How do you grip a protein surface where charged and greasy side chains sit close together? The target here, a DUF7480 domain-containing protein from Enterobacteriaceae, offers lysines, acids, phenylalanines and prolines within one site. A binder has to cover the nonpolar patches without leaving the neighbouring charges short of water or partners.

Our binder is a 126-residue nanobody, and a script chooses its substitutions. Every structure and every change in binding described here is computed, not measured. Residues are numbered sequentially along each chain, not by an antibody scheme.

Target: MSRKGNDVCMSIHDARDYQPADMGINLRGTPPKEKEFSFSPDLKIVDGALCIPPSYYHFMDGNKYIVEFALHSENNKDEPRNYVVGIGINNTQVYNFPLSDREISRPYGSIDVSE

Starting design: QVQLVESGGGSVQAGGSLRLSCAASGNTSSLKAVGWFRQAPGKEREGVAALRLSGEIRYYADSVKGRFTVSLDNAKNTVYLQMNSLKPEDTALYYCAADEYYDFLYLLDPDFYDYWGQGTQVTVSA

The two are predicted to dock like this:
Amino acid sequence: MSRKGNDVCMSIHDARDYQPADMGINLRGTPPKEKEFSFSPDLKIVDGALCIPPSYYHFMDGNKYIVEFALHSENNKDEPRNYVVGIGINNTQVYNFPLSDREISRPYGSIDVSE
Amino acid sequence: QVQLVESGGGSVQAGGSLRLSCAASGNTSSLKAVGWFRQAPGKEREGVAALRLSGEIRYYADSVKGRFTVSLDNAKNTVYLQMNSLKPEDTALYYCAADEYYDFLYLLDPDFYDYWGQGTQVTVSA
């Protein structure tokens, strides 16, 4: 995780032709049926990085967020790649925080969270 | 309100195929997700496949990937589950479920869905 200018960026390993099909950014603890999702996010993976500008979402200092997104490939339509990451902001610095078992064991096709 | 009716269940030998249908009626324009679930005797209901209706994005449990395909026919308000290469362990009562919300973390979680069909039995003999 990194900040590039005012953007919050995530490295996407082996992105190939995958691009975001949905994106949900919510405060940690938001109930499932109160979450907000975009189903055609105006975001792109460029050079293996998915960057979220402030115009898309304003991450506020002192908060913890759960960022959920699915990547979709026109060449592998039955193999979406799902990501769930904990993103915190502290003194303008972006950091990952560990997700609980409930936050990561629920997705179909488990996602390994990097330490 | 939304009503869901499954059909297409039956008995087949291992290696066979079946196609299940889930016909939706009522106020269906509010729906964002449809899921297929199954429950074998003495086991918990488990997610099999799911569909984000916008853009028709498909999700599968690991145990059925490559064998099952979920699809949508908007004109008929019907979702299909094509089941190929069936195994005896696929024997179960199959349910269609739908919801007005979407979250890929919960698409295969039966507790996420508010609308349910009555179920259709699938039996796969050795």
């Amino acid at each position: 995780m990194s900040r590039k200018g005012n953007d919050v960026c995530m490295s996407i390993h082996d992105a190939r032709d995958y691009q975001p099909a949905d994106m949900g950014i919510n405060l940690r603890g938001t109930p499932p049926k109160e979450k907000e999702f975009s189903f055609s996010p105006d975001l792109k993976i460029v050079d293996g990085a998915l960057c979220i500008p402030p115009s898309y979402y304003h991450f506020m200092d002192g908060n913890k967020y759960i960022v959920e997104f699915a990547l979709h490939s026109e060449n592998n339509k039955d193999e979406p790649r799902n990501y769930v990451v904990g993103i915190g902001i502290n003194n303008t610095q972006v950091y990952n925080f560990p997700l609980s078992d409930r936050e990561i064991s629920r997705p179909y096709g488990s996602i390994d969270v990097s330490e | 309100q939304v009503q869901l009716v499954e059909s297409g269940g039956g008995s087949v030998q291992a290696g066979g195929s079946l196609r299940l249908s889930c016909a939706a009626s009522g106020n269906t324009s509010s729906l964002k997700a449809v899921g297929w679930f199954r429950q074998a005797p003495g086991k918990e209901r488990e997610g099999v496949a799911a569909l984000r209706l916008s853009g028709e994005i498909r999700y599968y449990a690991d145990s059925v990937k490559g064998r099952f395909t979920v699809s949508l026919d908007n004109a008929k308000n019907t979702v299909y589950l094509q089941m190929n290469s069936l195994k005896p362990e696929d024997t179960a009562l199959y349910y269609c479920a739908a919801d007005e919300y979407y979250d890929f973390l919960y698409l295969l979680d039966p507790d996420f869905y508010d609308y349910w069909g009555q179920g259709t039995q699938v039996t796969v003999s050795a």

At the start, the nanobody's CDR2 loop forms salt bridges from Arg52 to target Asp22 and from Arg58 to target Asp78. CDR3 pairs Asp99 and Asp114 with target Lys33, while its aromatic residues spread across the site. Each candidate is built from, and compared with, the best design so far, initially this one.

## Candidate 1

Problem: Should I expect I57F/D103Q/Y106Q to boost binding?

Solution: No, expect a large decline. Beforehand, binder Ile57 grazes target Ala21, Asp103 forms a salt bridge with target Lys35, and Tyr106 rests on target Pro32. The glutamines remove a charge and a ring, which may both matter, but the candidate has no reliable modelled pose to check.

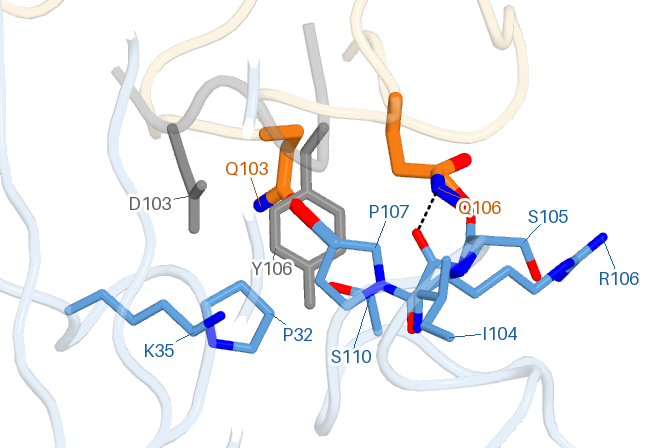
Y106Q and D103Q near target Pro32 and Lys35, with old side chains in gray, new ones in orange and target residues in blue. These views use one predicted model apiece and draw its polar contacts as dashes; the text goes by what most predictions agree on, which may be fewer bonds.

## Candidate 2

Problem: Would the nanobody bind better or worse after K32Y/R58K/D109R?

Solution: Worse, by prediction. Binder Lys32 originally lies against target Phe39, Arg58 pairs with target Asp78, and Asp109 has no lasting partner. Lysine keeps the charge at 58 but offers fewer hydrogen-bonding groups. Without a trustworthy pose, the cause stays open.

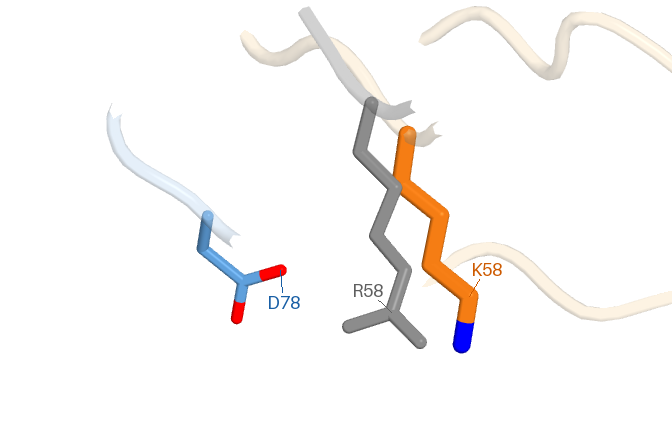
R58K beside target Asp78.

## Candidate 3

Problem: Give me a call on Y101H/L105N/D109R: keep, cut, or indifferent?

Solution: Cut; predicted binding worsens. Binder Tyr101 starts against target Lys33, and Leu105 against target Glu68 and Val84. Asparagine could be a poor cover for that valine, but no clear pose emerges to confirm it.

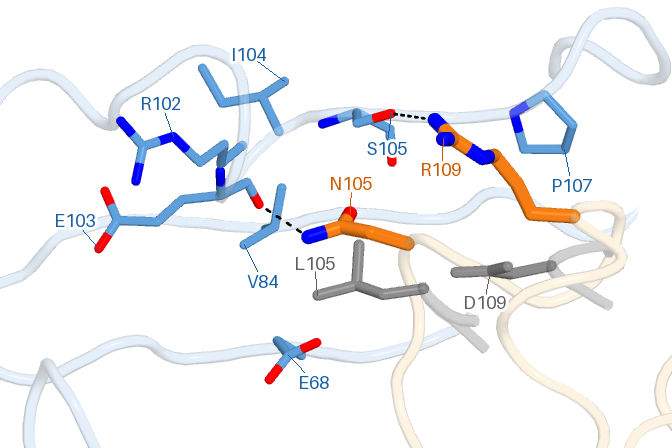
L105N and D109R with target Glu68, Val84 and Arg102.

## Candidate 4

Problem: Is Y101H/F104L/D109R a stronger binder, a weaker binder, or no change?

Solution: A stronger binder, in the model, and all three substitutions carry forward. Binder His101 lies on target Lys33 as the tyrosine did. Leu104 keeps the phenylalanine's contacts with target Glu68 and Phe69, and trades Asn82 for Phe37 and Ala70. Binder Tyr59 also gains a hydrogen bond to target Asp22, though Arg109 sits awkwardly near the like-charged target Arg102.

Candidate 3 shares two of these substitutions, so the difference lies in adding F104L, leaving out L105N, or both. A flexible leucine may simply fit this patch better than a flat ring.

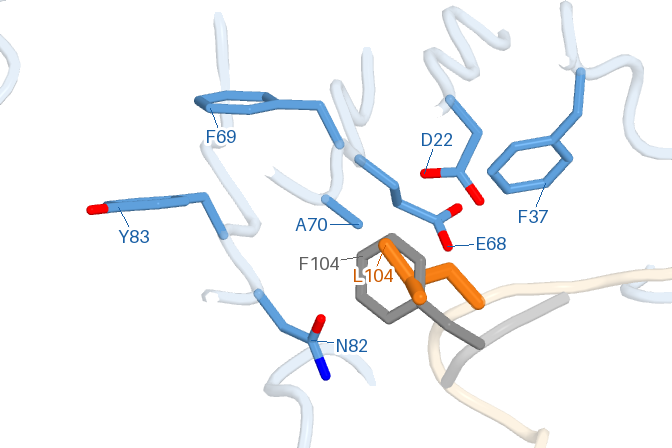
F104L among target Phe37, Glu68, Phe69, Ala70 and Asn82.

## Candidate 5

Problem: Is Y102F/D103N/Y106W likely to improve binding?

Solution: No, a decline is predicted. Binder Phe102 keeps the ring's packing but cannot hydrogen-bond to target Asp22. Asn103 exchanges the salt bridge with target Lys35 for a hydrogen bond to the backbone of target Pro32, and Trp106 covers that proline as tyrosine did. Either lost polar link could be the cost.

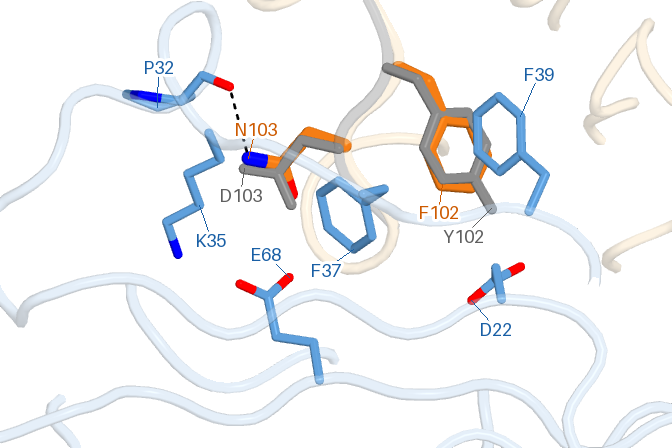
D103N and Y102F near target Asp22, Pro32 and Lys35.

## Candidate 6

Problem: Would the nanobody hold on more tightly or more loosely after R52G/S54R/Y106W?

Solution: Far more tightly, by prediction, so this becomes the best design so far. Binder Gly52 gives up arginine's salt bridge to target Asp22 and its hydrogen bonds to the backbone of Ala21 and Phe39. Arg54 takes over serine's place on target Phe39, and Trp106 stays on target Pro32.

The pose shifts, bringing binder Ile57 onto target Ala21, Asp22 and Phe39. Removing the bulky Arg52 may let CDR2 settle closer, although the three substitutions share the credit. Even a well-connected residue can be expendable.

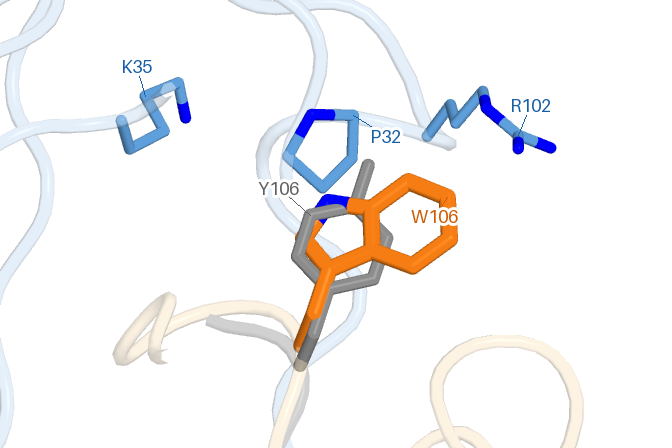
Y106W with target Pro32, Lys35 and Arg102.

## Candidate 7

Problem: What is the call on Y102F alone: keep, cut, or indifferent?

Solution: Cut; computed binding worsens sharply. The binder's ring still meets target Phe37 and Phe39, but the hydrogen bond to target Asp22 goes, and binder Ile57 and Tyr60 lose contacts too. Only a hydroxyl has been removed, which suggests that it both satisfies the acid and helps position the nanobody.

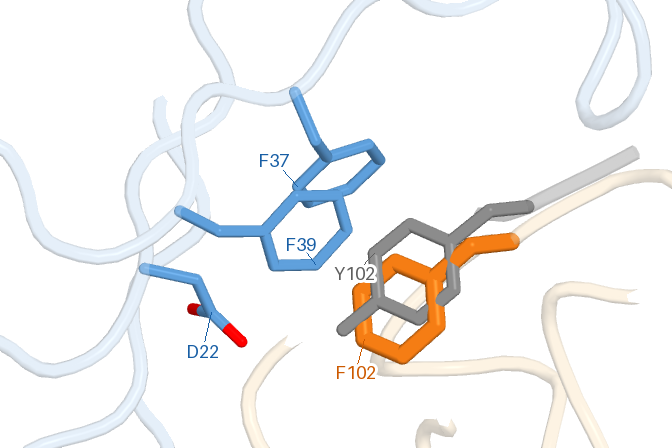
Y102F beside target Asp22, Phe37 and Phe39.

## Candidate 8

Problem: Which bin does L105S belong in: stronger, weaker, or unchanged?

Solution: Stronger, the model says, and it carries forward. Binder Ser105 gives up leucine's contact with target Val84, keeps the backbone hydrogen bond to target Glu68, and adds a side-chain one. A small hydroxyl appears to suit this carboxylate. Elsewhere, binder Trp106 bonds to the backbone of target Arg102, Asp111 forms a salt bridge with that arginine, and the backbone of binder Arg58 bonds to target Asn82.

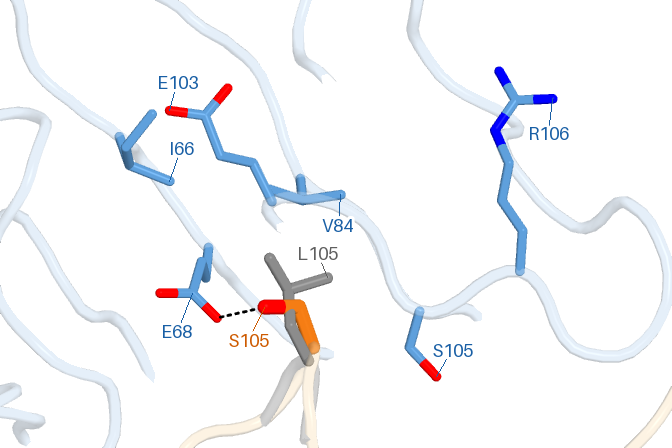
L105S near target Glu68 and Val84.

## Candidate 9

Problem: Should I expect a boost from Y102F/D103N/L104P?

Solution: No, expect a steep drop. The binder loses its hydrogen bond from position 102 to target Asp22 and its salt bridge from 103 to target Lys35. Pro104 touches only target Phe37, where leucine also reached Glu68, Phe69, Ala70 and Asn82. The pose shifts, plausibly because neighbouring anchors go together.

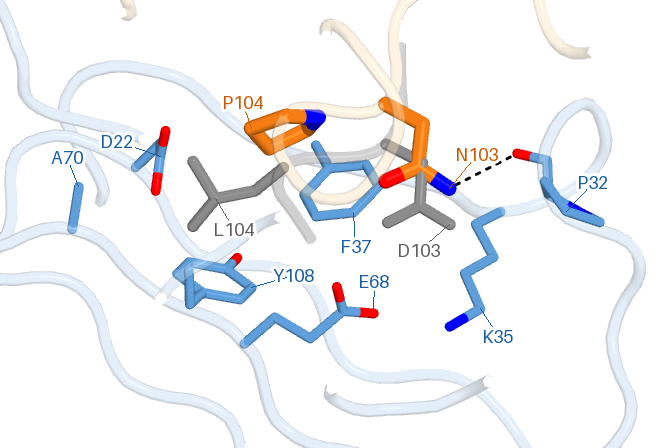
L104P and D103N with target Lys35, Phe37, Glu68 and Ala70.

## Candidate 10

Problem: Would binding be better or worse after R54Y/S105D/D114L?

Solution: Much worse, by prediction. Tyrosine replaces the binder arginine on target Phe39, aspartate puts a negative charge where serine bonded to target Glu68, and leucine cannot keep Asp114's salt bridge to target Lys33. Poor charge matching is a reasonable guess, but no dependable pose backs it up.

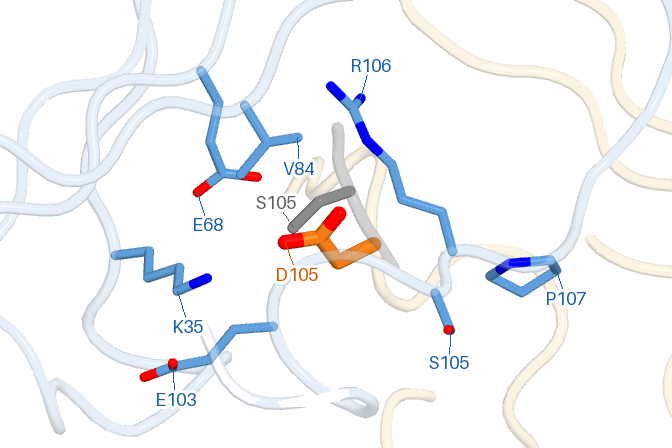
S105D near target Glu68 and Val84.

## Candidate 11

Problem: Keep, cut, or indifferent on Y102F/S105N/W106Y?

Solution: Cut; predicted binding falls a long way. The substitutions remove the binder hydroxyls that meet target Asp22 and Glu68, and shrink the ring that spans target Pro32 and Arg102. The pose is unresolved. Since Y102F is costly alone, this says little about the other two.

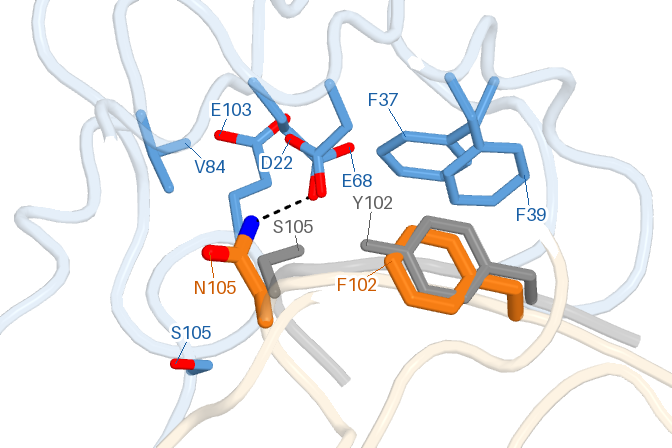
S105N and Y102F with target Asp22, Phe37, Phe39 and Glu68.

## Candidate 12

Problem: Sort L108F into a bin: stronger binder, weaker binder, or no change.

Solution: A much weaker binder, as modelled. Binder Leu108 nestles against target Pro107, whereas phenylalanine finds no steady partner. Binder Ile57, Arg58 and Tyr60 also lose contacts, hinting that the larger ring disturbs the wider fit.

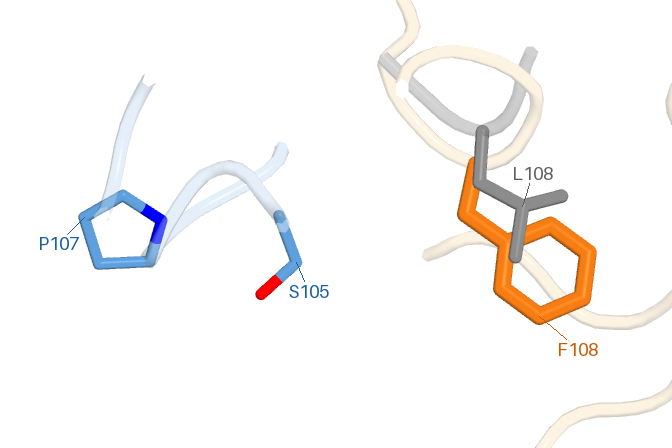
L108F beside target Ser105 and Pro107.

## Candidate 13

Problem: Is I57L likely to strengthen binding?

Solution: No, a large decline is predicted. Both binder side chains touch target Ala21, Asp22 and Phe39, so the local contacts do not explain it. Nearby, binder Arg58 loses its bond to target Asn82 and Tyr60 leaves target Pro80. Isoleucine's branch near the backbone may help hold this stretch in shape.

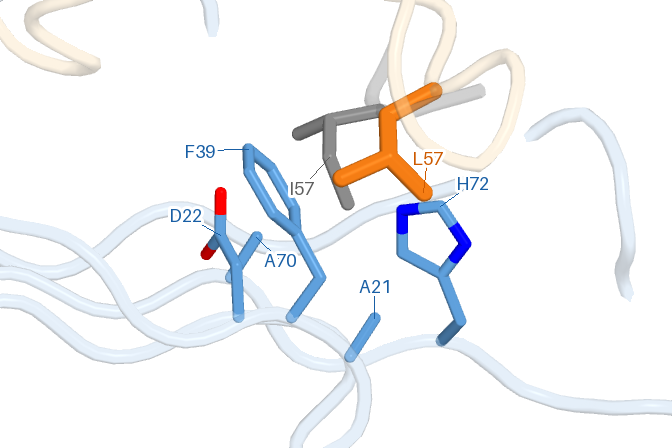
I57L with target Ala21, Asp22 and Phe39.

## Candidate 14

Problem: Does the nanobody fare better or worse with Y102E/S105N/L108I?

Solution: Far worse, computationally. Glutamate replaces the binder tyrosine that bonds to target Asp22, inviting repulsion. The serine at target Glu68 and the leucine on target Pro107 change shape as well. No convincing pose is found, so the blame cannot be divided.

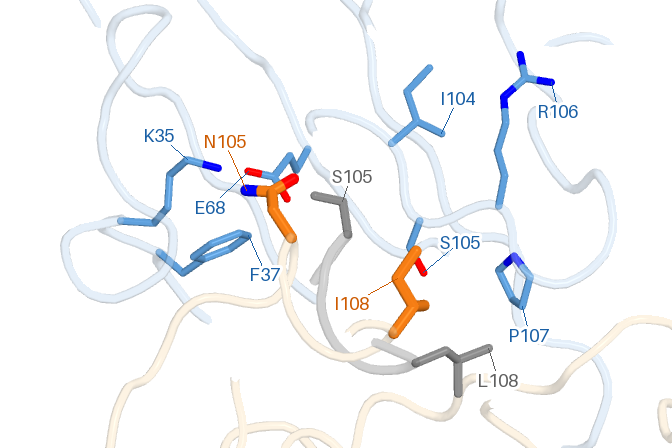
S105N and L108I near target Glu68 and Pro107, with the variant laid onto the earlier design's pose.

## Candidate 15

Problem: Give me a call on H101E: keep, cut, or indifferent?

Solution: Indifferent; predicted binding is about flat, and histidine stays. Binder Glu101 lies against target Lys33 just as histidine does, without forming a salt bridge. Binder Asp99 and Asp114 already pair with that lysine, so another acid may have little to add.

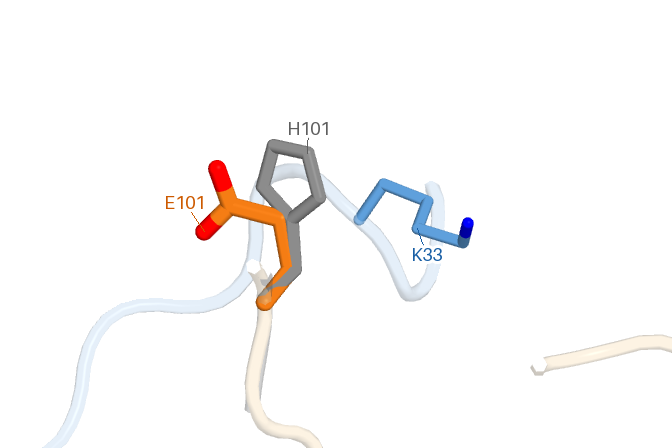
H101E beside target Lys33.

## Candidate 16

Problem: Stronger, weaker, or unchanged: where does R58Y/D103P/D114T land?

Solution: Weaker, by prediction. Binder Tyr58 only brushes target Pro80, whereas arginine bonded to target Asn82 and the backbone of Lys77. Pro103 drops the salt bridge to target Lys35, and Thr114 reduces the one with target Lys33 to a hydrogen bond. These polar losses probably add up.

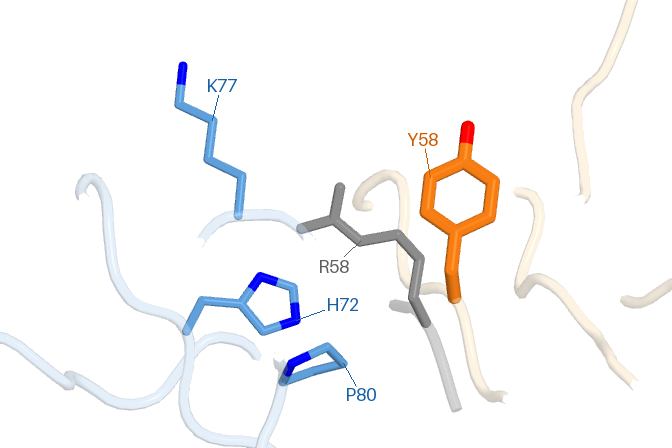
R58Y with target His72, Lys77 and Pro80.

## Candidate 17

Problem: Should I expect R54K/I57P/R58H to boost binding?

Solution: No, expect a large decline. Binder Lys54 stays on target Phe39, but Pro57 leaves isoleucine's patch and only skims target His72. Binder His58 loses the hydrogen bonds to target Lys77 and Asn82. Much of CDR2's grip seems to go with them.

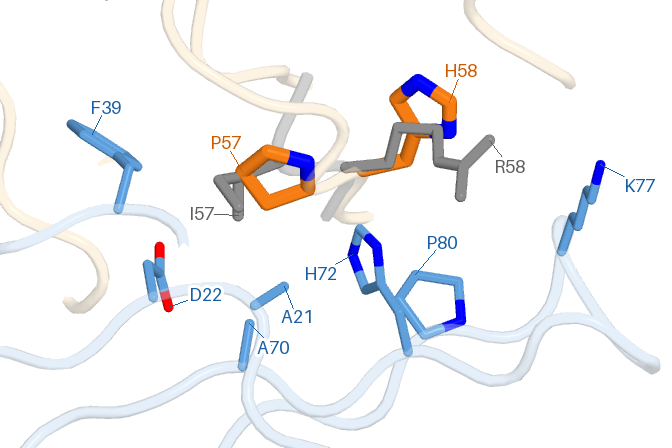
R58H and I57P near target Ala21, Asp22, Phe39, His72 and Lys77.

## What this target wants

The best design overall is candidate 8, carrying R52G/S54R/Y101H/F104L/L105S/Y106W/D109R. It is predicted to bind far better than the start, with a confidently modelled interface.

Final design: QVQLVESGGGSVQAGGSLRLSCAASGNTSSLKAVGWFRQAPGKEREGVAALGLRGEIRYYADSVKGRFTVSLDNAKNTVYLQMNSLKPEDTALYYCAADEHYDLSWLLRPDFYDYWGQGTQVTVSA

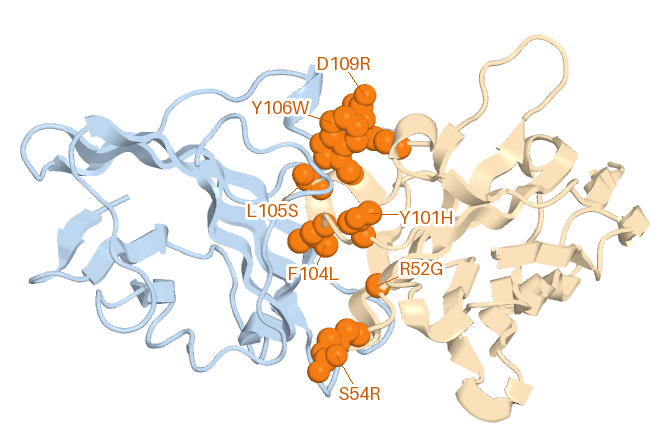
The whole final complex, with the target in pale blue, the binder in pale orange and side chains that differ from the start as orange spheres.

The predictions favor hydroxyls facing the target's acids: binder Tyr102 for Asp22 and binder Ser105 for Glu68. They also favor particular nonpolar shapes, with binder Ile57 on target Ala21 and Phe39, and binder Leu108 on target Pro107. Single substitutions support these four choices.

The remaining evidence comes from combinations and modelled contacts. It favors binder Leu104 against target Phe37, Phe69 and Ala70, Trp106 between target Pro32 and Arg102, and Gly52 together with Arg54 near target Phe39. It also favors keeping binder Arg58 by target Lys77 and Asn82, and the binder's aspartates opposite target charges: 99 and 114 at Lys33, 103 at Lys35, and 111 at Arg102. Position 101 accepts histidine or glutamate about equally.

The models argue against removing the hydroxyl at binder position 102, or trusting mild-looking swaps such as leucine at 57 and phenylalanine at 108. Proline at 57, 103 or 104 and asparagine or aspartate at 105 appear only in combinations predicted to weaken binding, so treat them with caution.